Mutations at the interface of a nanobody and cyclic pyranopterin monophosphate synthase

This site on bacterial cyclic pyranopterin monophosphate synthase mixes hydroxyl, charged and nonpolar side chains across exposed strands and loops. A binder must cover the nonpolar groups while replacing the hydrogen bonds that polar groups would otherwise make with water. All structures and binding outcomes described here are computed predictions, not measurements.

Target sequence: MRPRSGAAQSRPRPASPGIRLRAASATSTTPWWDRRSPVAVDEPRPNLTHLDASGRPRMVDVGEKPETDRTATASGSIHMAAATLRAVRSHAIAKGDVLAVAQTAAIMAAKRTWELVPMCHPLLLSGIHADFIDDGATMLTLSVTVRTRGRTGVEMEALTAVSVGLLTVYDMCKAIDRGMTIGNVRLDVKEGGQSGTWRRDAAP

Starting nanobody sequence: QLQLVESGGGLVQAGGSMRLSCAASGTSFINFMGWHRQAPGKQRELVAKIDDIGIYYDDSVKGRFTISRDNTKNTVYLQMNSLKVEDTAVYYCAALAFLPRLKLYWGQGTQVTVSS

Predicted structure:
């Protein structure tokens, strides 16, 4: 697992190492995705496993499930003033590298998810990768992929990592921008386990 | 593979109008679509974008440019009114999508030239 900030944002100005966008190569009822739906099964598989027969929460029993390789990727965004994003990209925030600190926080949060989400099992994670990309103006997006070999998936670990990473961006920048908004924290893909692959797609 | 194809650029006199189109095909889930521009000798900058939260415009184009989306055709438009010589640039369609990593995709660009 490499915790380095998703990257590269570069420039050769001795003052401008990473503003350069990744070149090249980023909506309604219309499918903008050509991706076939990962939900190939015709029978709904309701996931009411967090409830007992009376409808009360319970922790999912996973003792019978085989250990498999499992991954999940989640993403979320934080919207900010353009001046705030410029300060982040130019390393003008006094606490240091906002993105590197937030990446570290996301990784730590993934590992501690079972302490925060009451129905999650403790898991040994085999990999955590966090990556930031911005829109060049007012939005940062954080994507976190988590891997494990185990009996349950890592969707909540990915979602928690994104959430805490974005809270860390907020905390480090709030002195200059209290109006930032975190949103669109969502699962993008999960792989492995008996339920197979699920991918977010646009409506058909 | 996400592909973005721009159309609609060209030459226009100052004060005129022009509409750009960008069609997306072969796509996964798209977090946003928008337009950037790059004038000679300058860095590429975001002009306008549309996502599921709302619409953003750079201050230099507010009130003159309008972005819109036709979801039935996977197409985003940039209506540019009251054009100024300073709007001269190559305009690029951009989309942020996850495949399998978060990535910003770009079209080939279309030249917009505003003559005085």
């Amino acid at each position: 697992m490499r915790p380095r900030s998703g990257a590269a944002q570069s420039r050769p100005r001795p003052a401008s190492p990473g503003i350069r966008l990744r070149a090249a190569s980023a909506t309604s009822t219309t499918p903008w995705w050509d991706r076939r739906s990962p939900v190939a099964v015709d029978e709904p598989r309701p996931n009411l496993t967090h409830l007992d027969a009376s409808g009360r929460p319970r922790m999912v029993d996973v003792g019978e499930k085989p250990e498999t390789d499992r991954t999940a990727t989640a993403s979320g965004s934080i919207h900010m003033a353009a001046a705030t994003l410029r300060a982040v990209r130019s390393h003008a925030i006094a606490k240091g590298d906002v993105l590197a600190v937030a990446q570290t926080a996301a990784i730590m949060a993934a590992k501690r998810t079972w302490e925060l989400v009451p129905m999650c099992h403790p898991l040994l994670l085999s990999g955590i990768h966090a990556d930031f990309i911005d829109d060049g103006a007012t939005m940062l997006t954080l994507s976190v992929t988590v891997r494990t070999r185990g009996r349950t998936g890592v969707e909540m670990e990915a979602l928690t990592a994104v959430s805490v990473g974005l809270l860390t961006v907020y905390d480090m920048c709030k002195a200059i921008d209290r109006g930032m908004t975190i949103g669109n924290v969502r699962l993008d893909v999960k792989e492995g386990g008996q339920s197979g692959t699920w991918r977010r797609d646009a409506a058909p | 593979q996400l592909q973005l194809v721009e159309s609609g650029g060209g030459l226009v006199q100052a004060g005129g109008s022009m509409r750009l189109s960008c069609a997306a095909s072969g796509t996964s889930f798209i977090n946003f679509m928008g337009w950037h521009r790059q004038a000679p000798g300058k860095q590429r900058e975001l002009v306008a974008k549309i996502d599921d939260i709302g619409i953003y415009y750079d201050d230099s184009v507010k009130g003159r440019f309008t972005i819109s989306r036709d979801n039935t055709k996977n197409t985003v438009y940039l209506q540019m009114n009251s054009l100024k010589v300073e709007d001269t640039a190559v305009y690029y369609c951009a989309a942020l999508a996850f495949l399998p990593r978060l990535k910003l995709y770009w079209g080939q660009g279309t030249q917009v030239t505003v003559s005085s």

Residues are numbered sequentially along each chain, not by an antibody scheme. Each variant is made from and compared with the best design so far, called the parent sequence.

On a first assessment, F29I with F98E seems to hurt predicted binding. In the parent sequence, Phe29 in CDR1 rests against target Arg186, Arg200 and Asp201, and Phe98 in CDR3 covers target Thr73, Asp188 and Val189. A glutamate near Asp188 could be repelled, but the variant has no reliable modelled position in which to check this. Neither mutation is kept.

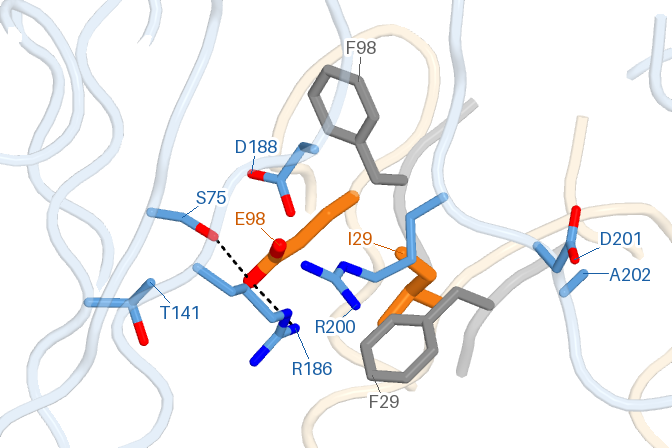
F98E and F29I near target Arg186, Asp188 and Arg200, with old side chains gray, new ones orange and target residues blue. These views use one predicted model apiece and draw its polar contacts as dashes; the description keeps to bonds found in a majority of the models.

With F29V and L96Y, the complex is predicted to form less readily. Valine removes the ring at binder position 29, while tyrosine enlarges a CDR3 residue that touches target Ile133. Lost packing or crowding is plausible, though the new contacts are uncertain, and the pair is dropped.

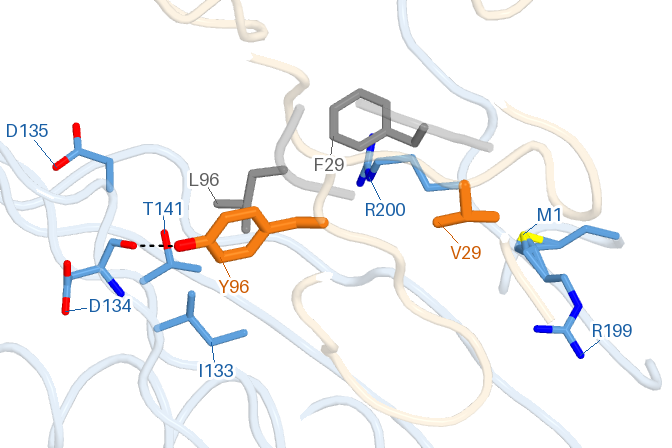
F29V and L96Y near target Ile133, Asp135 and Arg200.

Carrying F29L and A97L, the modelled complex appears less stable than that of the parent sequence. Leucine keeps binder position 29 nonpolar and adds bulk at CDR3 position 97, where alanine has no consistent target contact. The variant cannot be placed with confidence, so the cause is unclear, and the starting sequence stays.

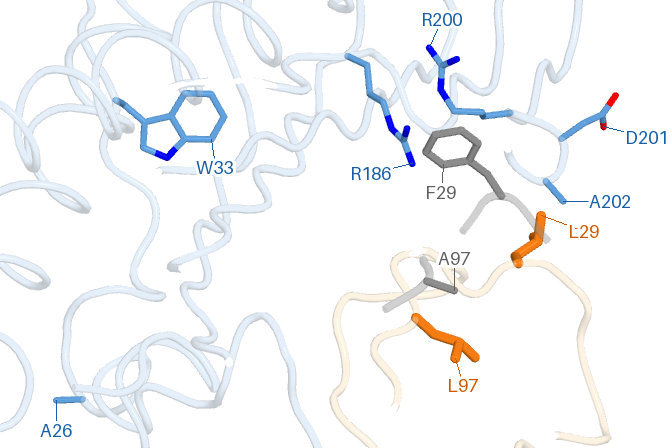
F29L and A97L near target Trp33, Arg186 and Arg200.

I30Y with I53V seems to help predicted binding. In CDR1, Tyr30 lies against target Arg186, whereas Ile30 has no regular partner. In CDR2, Val53 preserves the contact with target His79. The binder also shifts, and its Lys49 gains a hydrogen bond to target Thr138. An aromatic ring suits arginine's flat charged group, but either mutation could be responsible. Both enter the parent sequence.

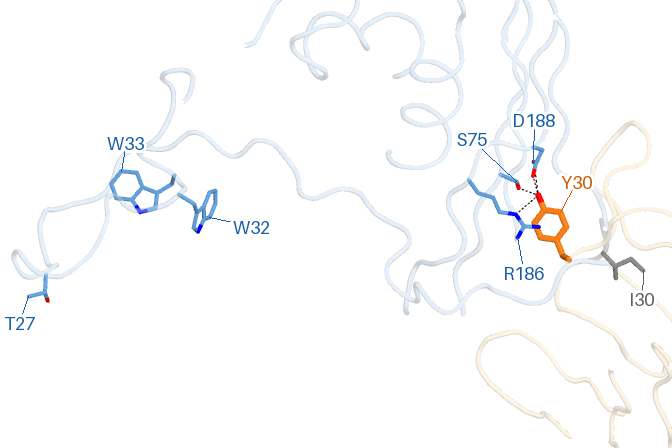
I30Y near target Ser75, Arg186 and Asp188.

Upon introducing F29S and F32Y, the complex is predicted to form far more readily. Binder Phe29 by now only grazes target Ala202. Ser29 instead makes backbone hydrogen bonds with target Arg186 and Asp201, bonds further to Asp201 and touches Arg200. Also in CDR1, Tyr32 retains the packing against target Asp135 and Met139 and adds a hydrogen bond to Asp135. These polar additions plausibly suit the charged surface, and both are carried forward.

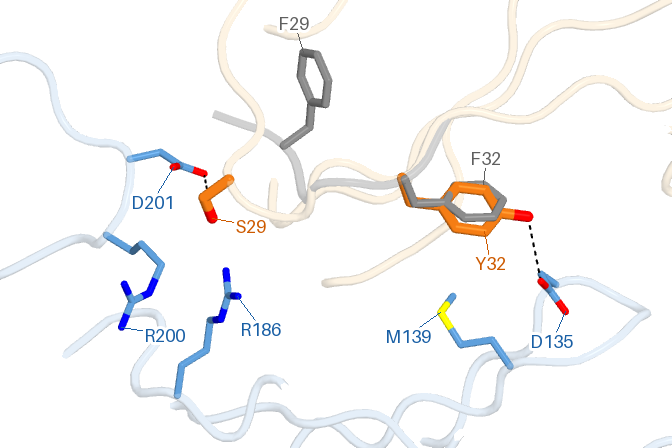
F29S and F32Y near target Asp135, Met139, Arg186 and Asp201, with the old binder overlaid on the new pose.

With S29H and Y32V, the modelled complex appears far less stable than that of the parent sequence. Histidine may not fit where serine bonds to target Arg186 and Asp201, and valine lacks the ring that meets target Asp135 and Met139. No dependable arrangement emerges, and both mutations are discarded.

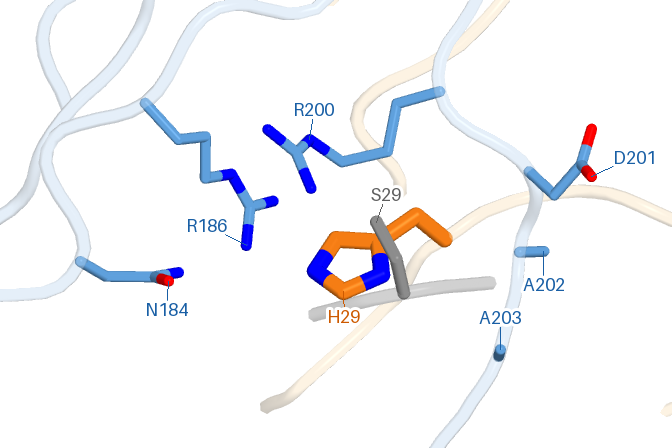
S29H near target Arg186, Arg200 and Asp201.

Y32F with R101Y seems to hurt predicted binding greatly. Binder Phe32 still touches target Asp135 and Met139 but loses the hydrogen bond. In CDR3, the salt bridge from Arg101 to target Asp131 gives way to tyrosine packing against target Pro31 and Trp33, and the binder moves. Either polar loss may matter, and neither mutation is kept.

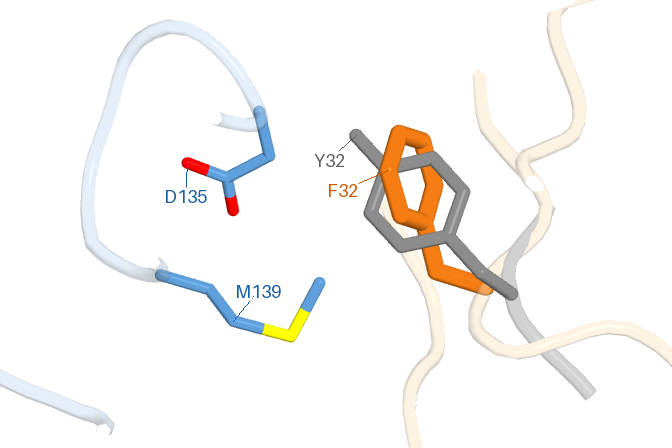
Y32F near target Asp135 and Met139, with the old binder overlaid on the new pose.

After S29K and N31I, the complex is expected to form far less readily. Binder Lys29 trades serine's hydrogen bonds for contact with target Ala202. In CDR1, Ile31 replaces an unengaged asparagine but only brushes the surface around target Ser77 and Thr141. The binder shifts, breaking hydrogen bonds from its Tyr32 to target Asp135 and its Asp52 to target Asn184. Lysine may be too long, or repelled by nearby target arginines. The pair is dropped.

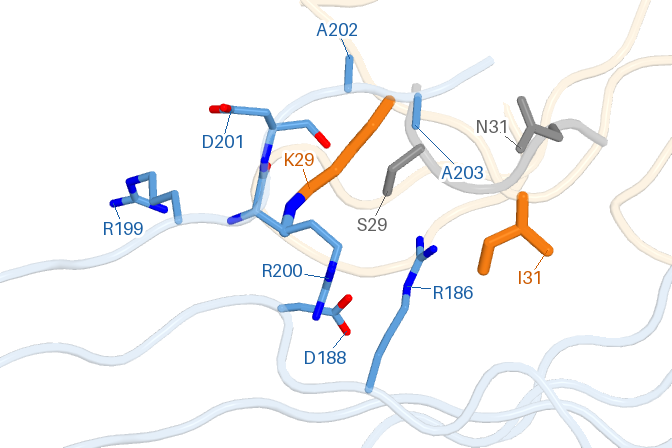
S29K and N31I near target Arg186, Arg200 and Ala202.

Carrying N31H and R101P, the modelled complex appears about as stable as that of the parent sequence. Unlike asparagine, binder His31 hydrogen-bonds to target Ser75 and Ser77 and touches Gly76 and Thr141. Binder Pro101 gives up the salt bridge to target Asp131, and the repositioned binder loses hydrogen bonds from Tyr32 and Asp52. Gains and losses may cancel, and the parent sequence stands.

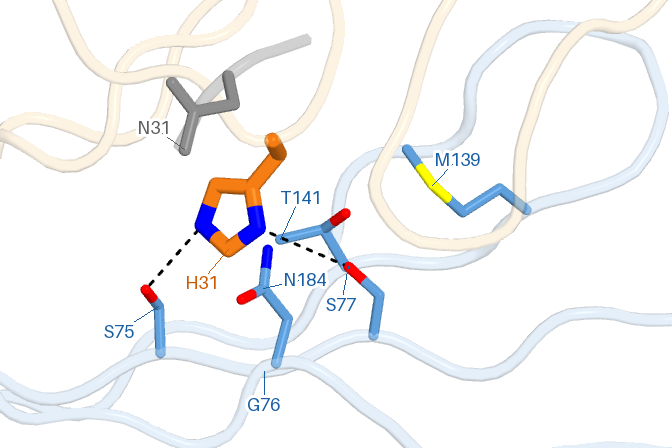
N31H near target Ser75, Ser77 and Thr141, with the old binder overlaid on the new pose.

K49G with D52A seems to hurt predicted binding severely. In the parent's CDR2, Lys49 forms a salt bridge with target Asp135 and a hydrogen bond to Thr138, while Asp52 bonds to target His79 and Asn184. Glycine and alanine lack these polar side chains, which may explain why the variant finds no reliable placement. It is discarded.

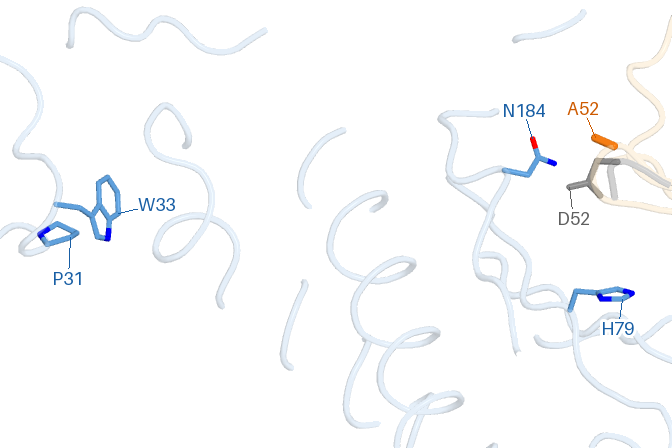
D52A near target His79 and Asn184.

With Y30F and N31H, the complex is predicted to form about as readily as before. Binder Tyr30 by this stage hydrogen-bonds to target Ser75 and Asp188, whereas Phe30 merely skims Asn184 and Arg186. Binder His31 bonds to target Ser75, Ser77 and Asn184, perhaps offsetting both the missing hydroxyl and a lost bond from binder Tyr32 to target Asp135. Neither mutation is adopted.

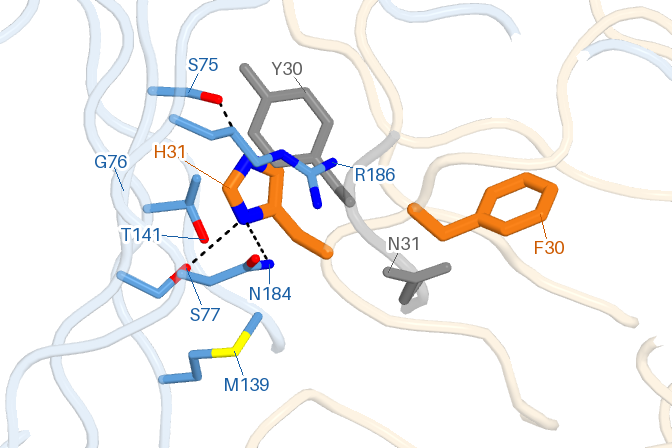
N31H and Y30F near target Ser75, Ser77, Asn184 and Arg186, with the old binder overlaid on the new pose.

Bearing I50F and D51I, the modelled complex appears far less stable than that of the parent sequence. In CDR2, Ile50 has no persistent target contact, and Asp51 only lightly meets target His79 and Met139. These contacts do not explain the loss, and the variant's geometry is uncertain. The pair is dropped.

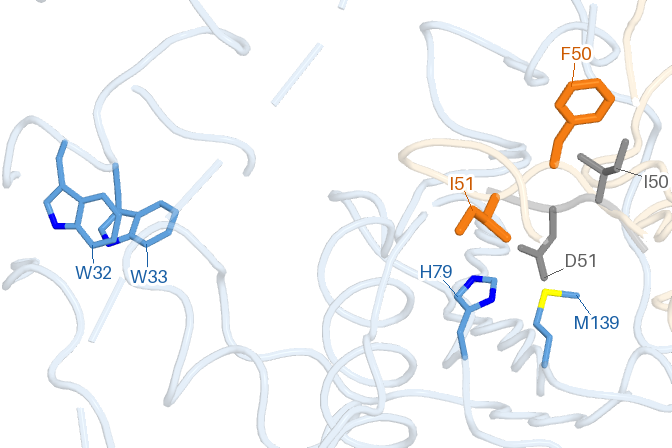
D51I and I50F near target Trp32, Trp33, His79 and Met139.

N31H with F98V seems to help predicted binding. Binder His31 hydrogen-bonds to target Ser75, Ser77, Asn184 and Arg186, consistent with a ring that can both donate and accept. Binder Val98 keeps the contact with target Asp188 and exchanges Thr73 and Val189 for Ser75. As the binder shifts, its Leu96 meets target Ile133 and its Leu99 meets Asp188, although its Tyr32 loses the bond to Asp135. The smaller valine may let histidine settle in, but their effects are not separated. Both join the parent sequence.

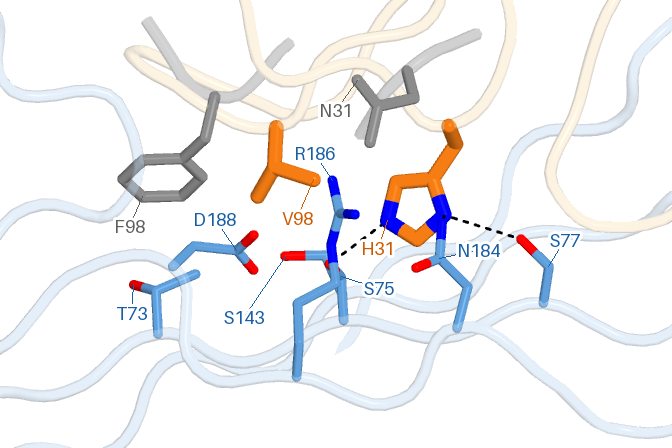
N31H and F98V near target Ser75, Ser77, Arg186 and Asp188, with the old binder overlaid on the new pose.

Upon introducing Y56E and L99E, the complex is expected to form about as readily. In CDR2, Tyr56 covers target Ala137 and Thr138, while Glu56 hydrogen-bonds to Thr138 but approaches the like charge of Asp135. In CDR3, Glu99 loses leucine's contacts with target Asp188, Val189 and Arg199. The two positions seem tolerant, but the parent sequence is retained.

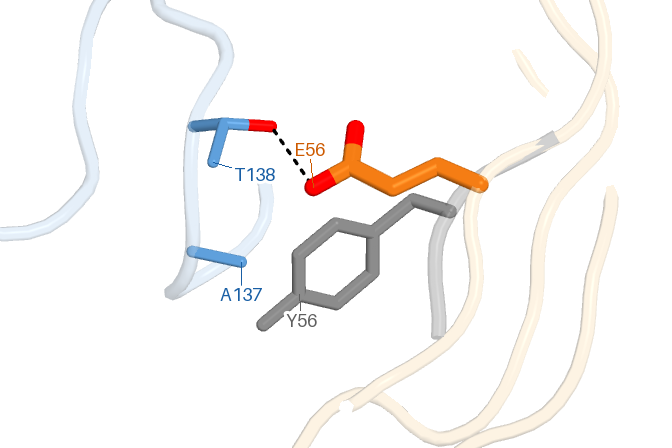
Y56E near target Ala137 and Thr138.

Carrying H31N and V53D, the modelled complex appears far less stable than that of the parent sequence. Binder Asn31 has only glancing contacts in place of histidine's hydrogen bonds. Binder Asp53 swaps packing against target His79 for a bond to Asn184. Elsewhere, binder Ser29 and Asp52 lose their bonds to target Arg186 and His79, respectively, though Asp52 gains a salt bridge to Arg186. The result fits a role for His31, but the added charge may also contribute. Neither mutation is kept.

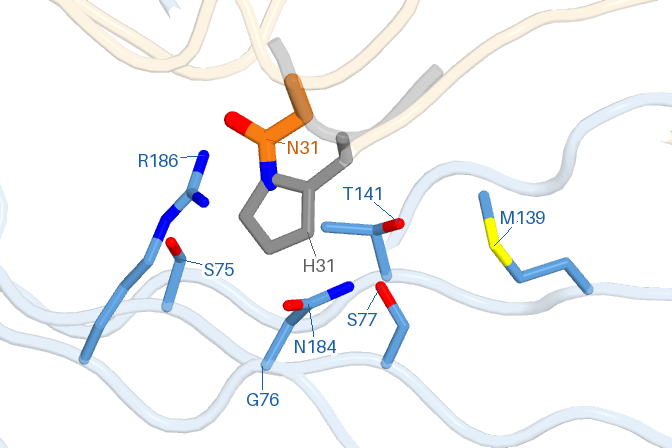
H31N near target Ser75, Ser77, Asn184 and Arg186.

Y56W with V98I seems to hurt predicted binding. Binder Trp56 touches target Ala137 but no longer Thr138, while binder Ile98 meets target Ser75 and Asp188 just as valine does. The larger side chains may fit less well, though the contacts offer little explanation. The pair is dropped.

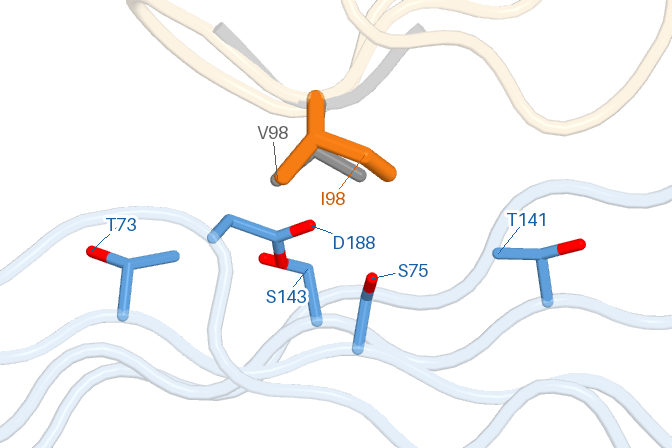
V98I near target Thr73, Ser75 and Asp188.

The best design overall carries F29S, I30Y, N31H, F32Y, I53V and F98V. It is predicted to bind far better than the starting nanobody, with a confidently modelled interface.

Final sequence: QLQLVESGGGLVQAGGSMRLSCAASGTSSYHYMGWHRQAPGKQRELVAKIDDVGIYYDDSVKGRFTISRDNTKNTVYLQMNSLKVEDTAVYYCAALAVLPRLKLYWGQGTQVTVSS

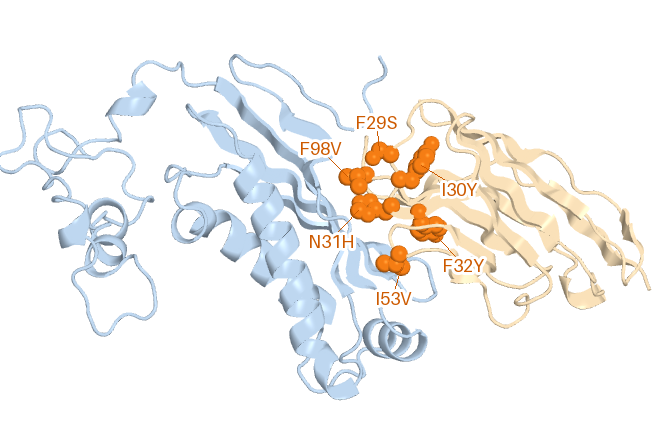
The whole final complex, with the target pale blue, the binder pale orange and side chains that differ from the start as orange spheres.

The predictions favor a polar CDR1, though every mutation comes paired and individual preferences remain inferences. A small serine at binder position 29 suits target Arg186, Arg200 and Asp201, and histidine at 31 suits the polar patch around target Ser75, Ser77 and Asn184. Tyrosine at 32 covers target Asp135 and Met139, even without its hydrogen bond. In CDR2, the favored design keeps a positive Lys49 opposite target Asp135, with a hydrogen-bonding Asp52 and a nonpolar Val53 at target His79. In CDR3, it places Leu96 and Leu102 over target Ile133 and a compact Val98 beside target Ser75 and Asp188. The predictions disfavor combinations that put aliphatic or larger basic residues at binder position 29, remove Tyr32, strip the side chains from 49 and 52, place bulky nonpolar groups at 50 and 51, or enlarge 56 and 98 together.